Substitutions in a nanobody directed at an FCP1 homology domain

A tyrosine on a β-strand marks the binding site on the target, an FCP1 homology domain-containing protein from the Patescibacteria group. It offers a partner an aromatic ring, a hydroxyl group and a stretch of backbone, and the helices and loops around it are rich in lysine.

The target sequence is: MPKKILKVGFDLDGVILYNPARIVRPITSVIKRVLLHKKGLIFYYPKSHWEKTFWRILHLSSFITAPGLSDLVDLAKSGKIEAYIITARFDFLKNDFHSWIKKINGDKFLKGYYHNSKNEQPHIFKEKMIKKLNLDIYVEDNWDIVNYLEKKNFEDGNKQRKIVWIYNFFDRQIKYKDRFPILRSAIKMIRTNYLT

The starting binder, a nanobody (VHH) of 124 residues, is: DVQLVESGGGLVQPGGSLRLSCAASGRTSSIDTMGWFRQAPGKEREFIGAIDLLFGGTYYAVSEKGRFTISRDNSKNTLYLQMNSLRPEDTAVYYCAAQRGYVKDGREGFFFYWGQGTLVTVSS

The predicted pose of the binder on its target:
Amino acid sequence: MPKKILKVGFDLDGVILYNPARIVRPITSVIKRVLLHKKGLIFYYPKSHWEKTFWRILHLSSFITAPGLSDLVDLAKSGKIEAYIITARFDFLKNDFHSWIKKINGDKFLKGYYHNSKNEQPHIFKEKMIKKLNLDIYVEDNWDIVNYLEKKNFEDGNKQRKIVWIYNFFDRQIKYKDRFPILRSAIKMIRTNYLT
Amino acid sequence: DVQLVESGGGLVQPGGSLRLSCAASGRTSSIDTMGWFRQAPGKEREFIGAIDLLFGGTYYAVSEKGRFTISRDNSKNTLYLQMNSLRPEDTAVYYCAAQRGYVKDGREGFFFYWGQGTLVTVSS
């Protein structure tokens, strides 16, 4: 009765950790489109010391682990899944990312962890890592990234890779079949649909 | 912009021991994993093992029988491969490699930086 071990990737901010910056993201997207004359999916990289300091402060507010982290840890330790954390946090936040991996005892349950060391566009970096790791499931909180990855799965003919969305209060009206309000609900779906 | 340089290769008698070193220089803060591969004549390059520079944990290829030990020095810029009870089939070019992140996976595609290799010959 050996089962294929499921490879599951998780975003850090908004999935493993609560991310207050999610509240401002819809506003900045509108500002980018109106004020900066930009269309499509582009993520801003902070260039000045002040901008990097602001970004660092925003990510420091991610100090609470999500409900369901213990369920994820139990699944990974049982050997039923291979768990990966993939963050698009830019390289200047590497030490903060590593600090979180230590705080959650990532060495005890993670098969791997990656940060955006080349400061690529988050959706491009995540697509690359999903393919490189051959993930069966990827859990993400940013709708723009979820939508992008679903389109790439369709273009690639990949009917089996599932992109799971952890939605927030402000975007909960967007229709998507694999959406959940918190990590615990996504883990329950994985356990029920893939591991029984 | 990381350079990896192996040293310590050479000729050794069967049953002997040898310690390989890998010196990392350049932007070494950009790597989180270092490891060892080898390639015997006429064979594909195979993974030996690696060390997670964040937690210090080592992992080895499933086929590894415990004769080889990976370690690093306190400066974290030098990786070692201690090889004991060497056999003629251990004759190969040994490569140091590094990742820009951590994945507990020995596939070559996860290792971005590579050294030039050092030859180990196990022969009478």
């Amino acid at each position: 009765m050996p089962k294929k071990i499921l490879k599951v990737g998780f975003d850090l901010d908004g999935v493993i950790l609560y991310n207050p910056a999610r509240i401002v993201r819809p506003i900045t997207s509108v500002i980018k489109r109106v004020l900066l004359h930009k269309k499509g999916l582009i993520f801003y990289y902070p260039k000045s010391h002040w901008e990097k300091t602001f970004w660092r402060i925003l990510h420091l507010s991610s100090f609470i682990t999500a409900p369901g982290l213990s369920d994820l840890v139990d699944l990974a330790k049982s050997g039923k899944i291979e768990a990966y954390i993939i963050t698009a946090r830019f390289d200047f936040l590497k030490n903060d990312f590593h600090s979180w991996i230590k705080k959650i005892n990532g060495d005890k349950f993670l098969k791997g962890y990656y940060h955006n060391s080349k400061n690529e566009q988050p959706h491009i970096f995540k697509e690359k890592m999903i393919k490189k790791l051959n993930l069966d499931i990827y859990v993400e909180d940013n709708w723009d990234i979820v939508n992008y990855l679903e389109k790439k799965n369709f273009e690639d003919g990949n009917k089996q890779r599932k992109i799971v969305w952890i939605y927030n209060f402000f975007d909960r009206q967007i229709k998507y079949k694999d959406r959940f309000p918190i990590l615990r609900s996504a883990i329950k779906m994985i356990r029920t649909n893939y591991l029984t | 912009d990381v350079q990896l340089v192996e040293s310590g290769g050479g000729l050794v008698q069967p049953g002997g021991s040898l310690r390989l070193s890998c010196a990392a220089s350049g932007r070494t803060s950009s790597i989180d994993t270092m490891g060892w591969f080898r390639q015997a004549p006429g064979k594909e390059r195979e993974f030996i093992g690696a060390i997670d520079l964040l937690f210090g944990g080592t992992y080895y290829a499933v086929s590894e029988k415990g004769r080889f030990t990976i370690s690093r020095d306190n400066s974290k810029n030098t990786l070692y491969l201690q090889m004991n009870s060497l056999r003629p089939e251990d004759t190969a070019v040994y490569y140091c490699a590094a990742q820009r992140g951590y994945v507990k996976d020995g596939r070559e595609g996860f290792f971005f930086y590579w050294g030039q290799g050092t030859l180990v010959t196990v022969s009478s």

Every structure and outcome described here is a computed prediction, not a laboratory measurement. Residues are numbered sequentially along each chain rather than by an antibody scheme, and all substitutions are in the binder. The starting design is the first running best.

1. The first design combines F55R and R100Y. Binder Phe55, in CDR2, rests against target Ile101, Lys102, Asp107 and Tyr113, while Arg100, in CDR3, lies against target Lys118. Carrying both substitutions, the nanobody is predicted to bind less well than the running best. It cannot be placed reliably on the target, so its contacts offer no explanation, and this design alone cannot separate the two changes.

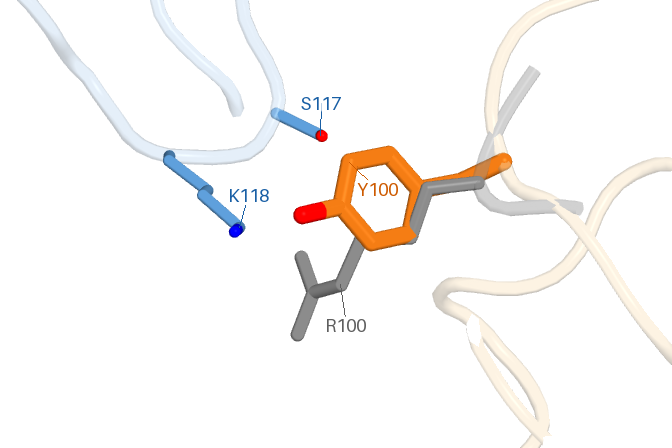
R100Y is overlaid on the earlier design's pose near target Ser117 and Lys118, with the old side chain gray, the new one orange and target residues blue. The close-ups each come from a single predicted structure, whose polar contacts are dashed; only those that persist from model to model count as bonds in the text.

2. F55R is next paired with S29Q in CDR1, where binder Ser29 makes a backbone hydrogen bond to target Lys94. Against the running best, the pair is predicted to give a poorer binder. Again no dependable binding geometry emerges. Suspicion falls on F55R, which both designs so far share.

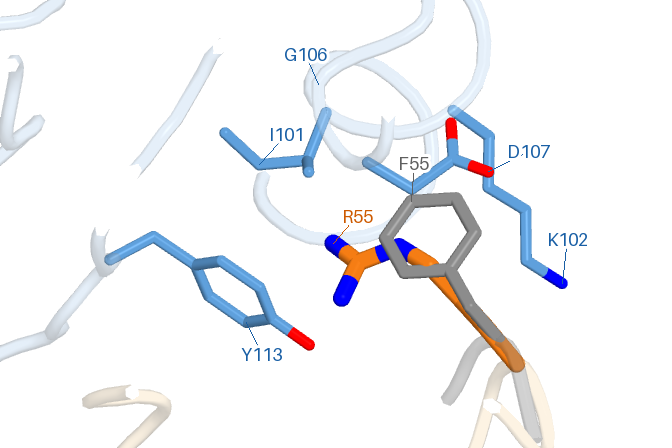
F55R is overlaid on the earlier pose among target Ile101, Lys102, Gly106, Asp107 and Tyr113.

3. D52E lengthens a CDR2 side chain that hydrogen-bonds to target Tyr113, and G101L enlarges a CDR3 residue that only grazes target Tyr113 and Tyr114. The computed comparison with the running best comes out worse. The binder's position is uncertain, but both substitutions add bulk near the same tyrosine, so crowding is a plausible cause.

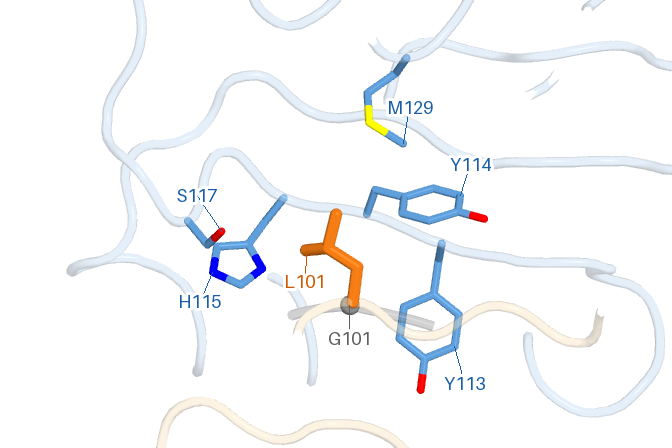
G101L is shown with target Tyr113, Tyr114, His115, Ser117 and Met129.

4. F55R now stands alone, replacing the ring that lies against target Ile101, Lys102, Asp107 and Tyr113. The substitution is predicted to weaken binding relative to the running best. No trustworthy complex results, and here a single change is responsible. Phenylalanine probably suits the nonpolar surface of the target's isoleucine and lysine stem, whereas arginine would bring a positive charge beside Lys102.

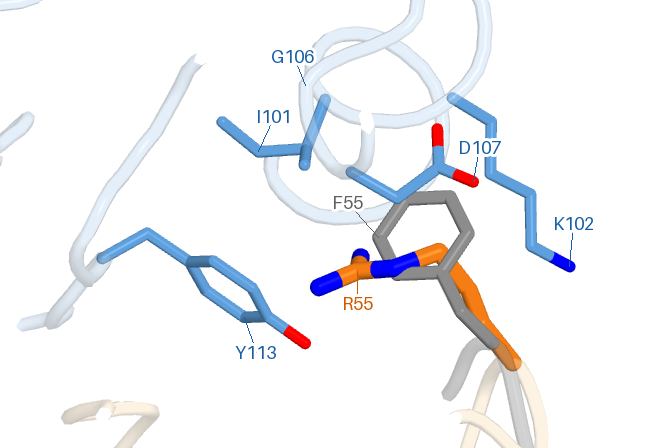
F55R is superimposed on the earlier pose beside target Ile101, Lys102, Asp107 and Tyr113.

5. D52M and L54N alter CDR2 together. Binder Asp52 hydrogen-bonds to target Tyr113, and binder Leu54 sits against target His98, Lys102 and Tyr113. With both applied, binding is expected to be weaker than in the running best. The new contacts cannot be read with confidence. Losing a polar partner for the tyrosine, losing leucine's nonpolar packing, or both could be responsible.

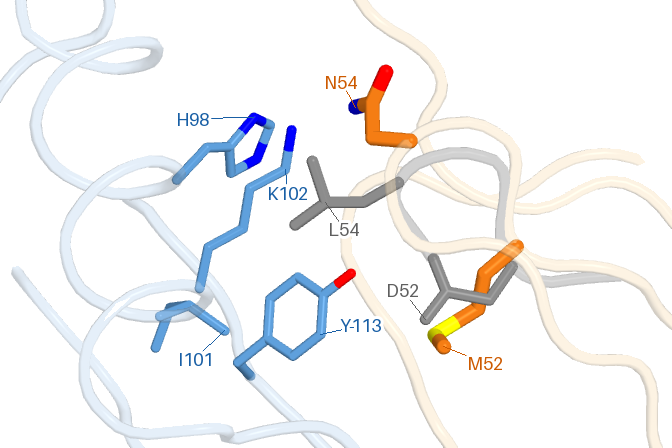
L54N and D52M are overlaid on the earlier pose with target His98, Ile101, Lys102 and Tyr113.

6. G57R changes a CDR2 glycine with no lasting target contact, and R100E reverses the charge of the arginine lying against target Lys118. Carrying these, the binder improves on the running best in predicted binding. Binder Glu100 forms a salt bridge with target Lys118 and a hydrogen bond with Ser117, packing against both. Binder Arg57 meets target Asp107, and binder Asp32 gains a hydrogen bond to target His115. Each new side chain faces an opposite charge, so either may contribute. Both are carried forward in the new running best.

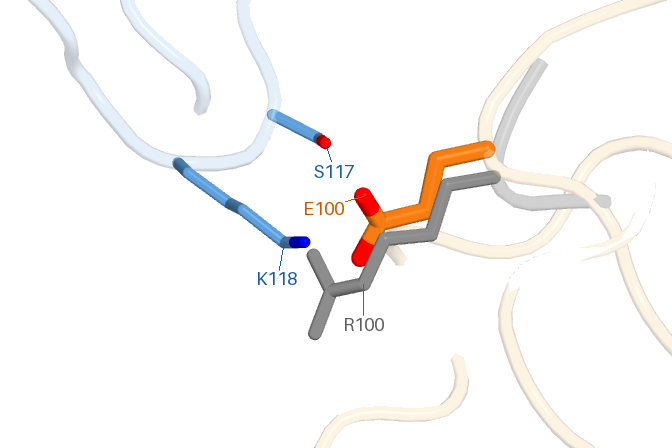
R100E is shown with target Ser117 and Lys118.

7. S30T adds a methyl group to a CDR1 serine that brushes target Asp91, Lys94, His115 and Ser117. It comes with V103W, at a CDR3 valine seated against target Tyr84 and Tyr114. Against the running best, the pair is predicted to leave a poorer binder. Yet binder Thr30 makes a backbone hydrogen bond to target Lys94, and binder Trp103 keeps both tyrosines while reaching target Leu133. These contacts do not explain the decline, although the large indole may be awkward to accommodate.

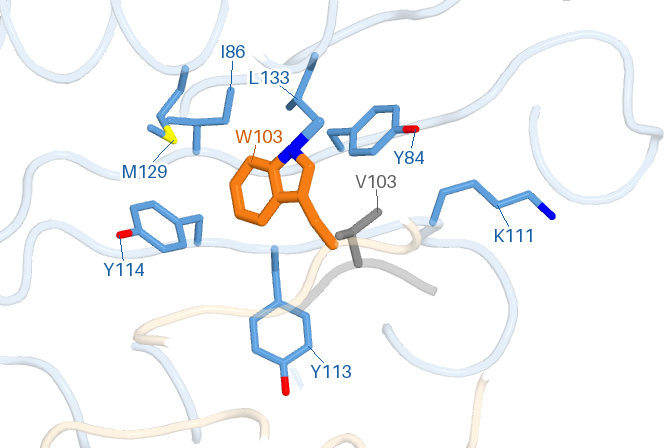
V103W is shown among target residues including Tyr84, Tyr114, Met129 and Leu133.

8. S29T modifies the binder serine that makes a backbone hydrogen bond to target Lys94. In computed binding, this design and the running best are about equivalent. Thr29 keeps the bond, presumably because a backbone interaction is little affected by an extra methyl group. The substitution is not retained.

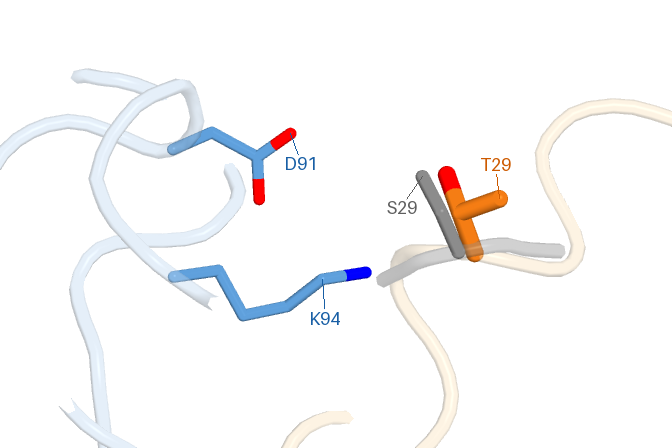
S29T is shown with target Asp91 and Lys94.

9. D32E extends a CDR1 aspartate that forms a salt bridge with target Lys94 and hydrogen bonds with His98 and His115. When it is applied, binding is expected to fall below that of the running best. Binder Glu32 still bonds to both histidines and leans on His98, but the salt bridge disappears. Since the charge is unchanged, the extra methylene probably moves the carboxylate out of position for the lysine.

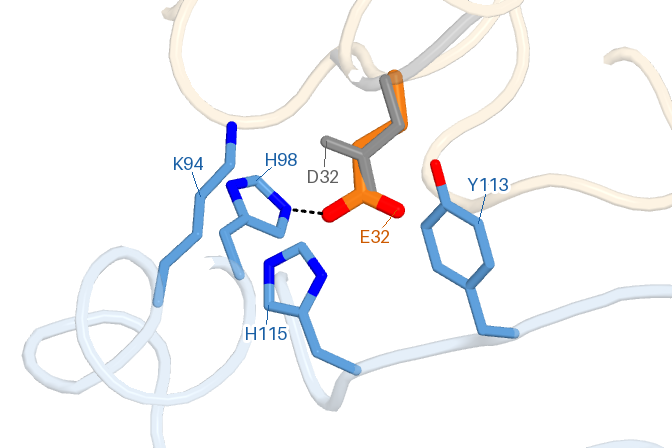
D32E is shown with target Lys94, His98, Tyr113 and His115.

10. E100V replaces the binder glutamate engaging target Ser117 and Lys118, while V103D replaces the valine against target Tyr84 and Tyr114. Carrying both, the binder is severely impaired in predicted binding relative to the running best. No reliable arrangement is found. A double mismatch seems likely, with a nonpolar group facing polar partners and a carboxylate facing aromatic rings, but the share of each is unknown.

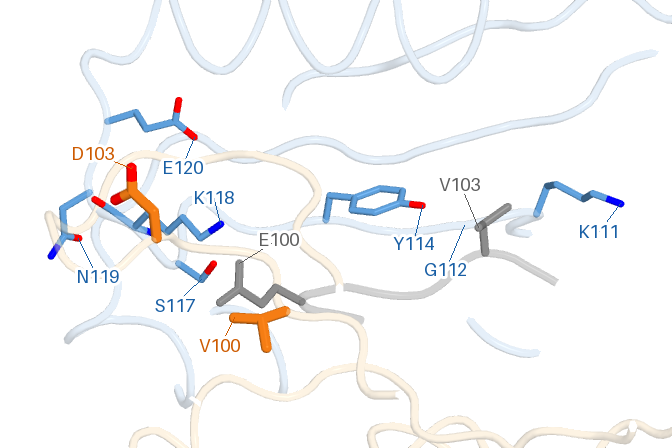
E100V and V103D are overlaid on the earlier pose near target residues including Lys111, Tyr114, Ser117 and Lys118.

11. D32T removes the binder carboxylate held by target Lys94, His98 and His115, and G101L adds a side chain where glycine skims target Tyr113 and Tyr114. Against the running best, the result is predicted to be a far poorer binder. Its placement is too uncertain to assign contacts. Lost charge pairing and crowding against the target strand could both play a part.

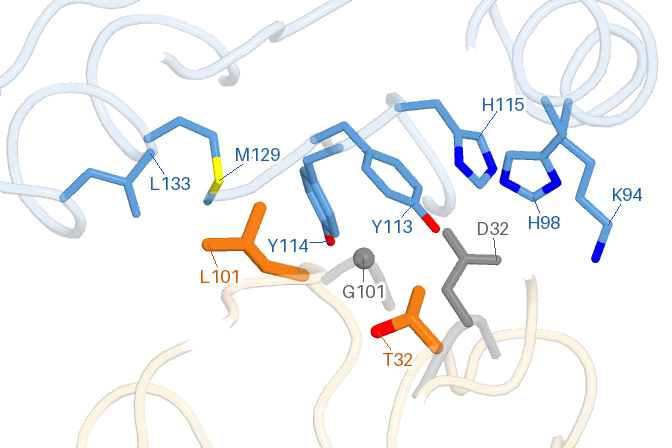
G101L and D32T are shown with target residues including Lys94, His98, Tyr113, Tyr114 and His115.

12. D32T alone changes the same partner of target Lys94, His98 and His115. Computed binding is worse than for the running best. Binder Thr32 only just reaches His98, and binder Ser29 loses its bond to Lys94. A new hydrogen bond from the binder's own Tyr113 to target Lys118 apparently fails to compensate. The decline is smaller than in design 11, which suggests that G101L does additional harm there.

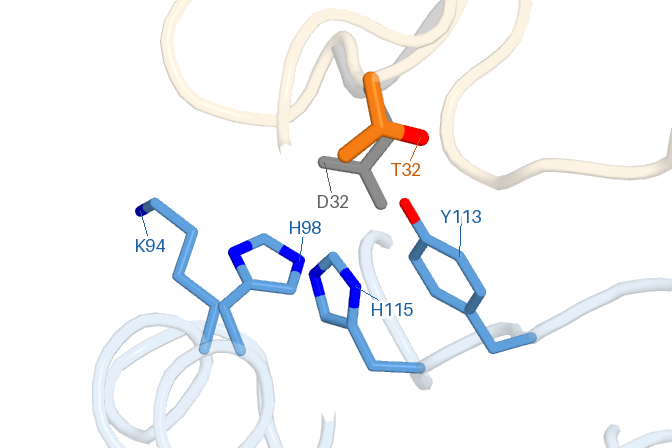
D32T is shown with target Lys94, His98, Tyr113 and His115.

13. F112D puts a small acid in place of a CDR3 phenylalanine that rests against target Lys132. With this change, binding is expected to strengthen greatly over the running best. Binder Asp112 forms a salt bridge with that lysine. Some contacts lapse: binder Phe55 no longer packs against target Tyr113, nor binder Glu100 against target Ser117, and binder Gly109 loses its backbone hydrogen bond to Lys132. Pairing the lysine's charge appears to outweigh these losses, and the design becomes the running best.

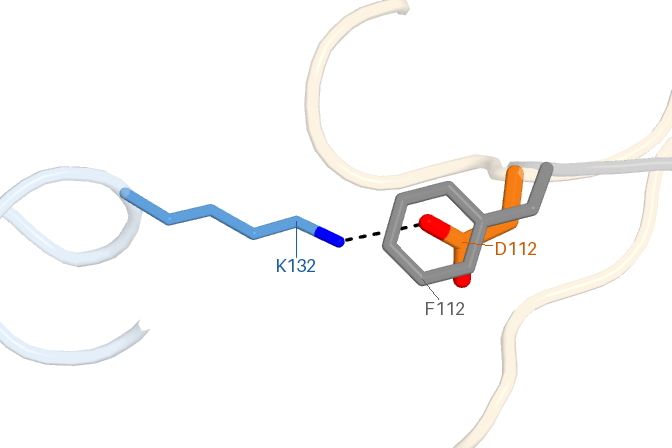
F112D is shown with target Lys132.

14. D52N neutralizes the binder aspartate bonded to target Tyr113, and K104G removes the side chain of a CDR3 lysine joined to target Lys111 by backbone hydrogen bonds. Carrying both, the nanobody is predicted to bind better than the running best. Asn52 and Gly104 preserve those bonds, while binder Leu54 leaves target Tyr113 and binder Arg57 comes near the like-charged target Lys108. The contacts do not account for the gain. Less repulsion near Lys111 or easier burial of a neutral amide might, but neither substitution is isolated. Both pass into the running best.

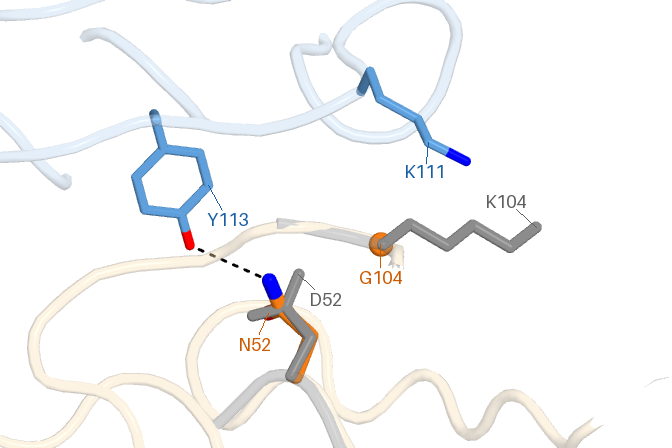
K104G and D52N are shown with target Lys111 and Tyr113.

15. Y113N replaces the binder's CDR3 tyrosine, which makes only glancing contact with target Lys118. Against the running best, predicted binding is essentially unchanged. Asn113 has no persistent target contact, so the ring probably contributed little. The substitution is not kept.

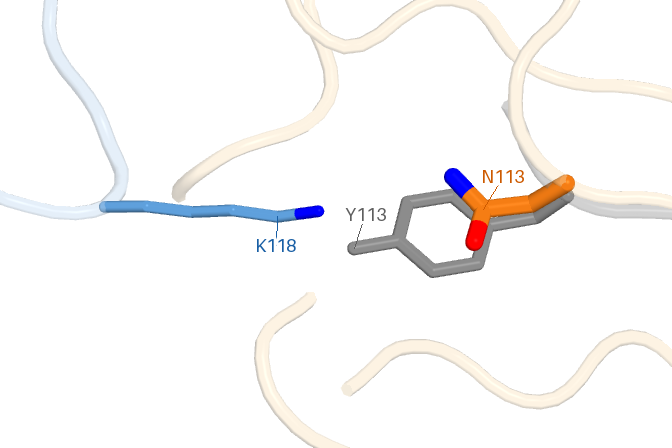
Binder Y113N is shown with target Lys118.

The best design overall is design 14, which carries D52N, G57R, R100E, K104G and F112D. Its interface is modelled with confidence, and it is predicted to bind far better than the starting design.

Its sequence is: DVQLVESGGGLVQPGGSLRLSCAASGRTSSIDTMGWFRQAPGKEREFIGAINLLFGRTYYAVSEKGRFTISRDNSKNTLYLQMNSLRPEDTAVYYCAAQEGYVGDGREGFFDYWGQGTLVTVSS

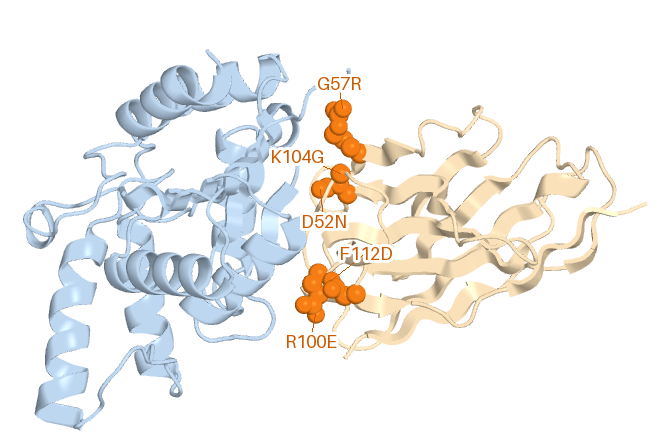
The final complex is shown with the target pale blue, the binder pale orange and the side chains that differ from the start as orange spheres.

The predictions favor a binder that meets this target's lysines with well-placed acids. The clearest cases are binder Asp112 opposite target Lys132 and binder Asp32 beside target Lys94 and His98, where neither glutamate nor threonine serves as well. Binder Glu100 and Arg57 are favored as a pair, although the salt bridge from Glu100 to target Lys118 is not among the final model's contacts.

Between these charges, the favored interface relies on backbone pairing and nonpolar packing. Binder Tyr102 and Gly104 bond to the backbone of target Tyr113 and Lys111, respectively, and binder Asn52 supplies a short polar partner for that tyrosine. Binder Leu54 and Phe55 cover the target helix around Ile101 and Lys102, binder Val103 meets target Tyr114, and binder Phe110 lies on target Lys132 and Leu133. Binder positions 29 and 113 tolerate threonine and asparagine, respectively.

The predictions argue most directly against arginine at binder position 55 and against replacing Asp32. Less certainly, because the evidence comes from combined substitutions, they discourage bulk at position 101, longer side chains at 52, a polar residue at 54, and a very large or charged residue at 103.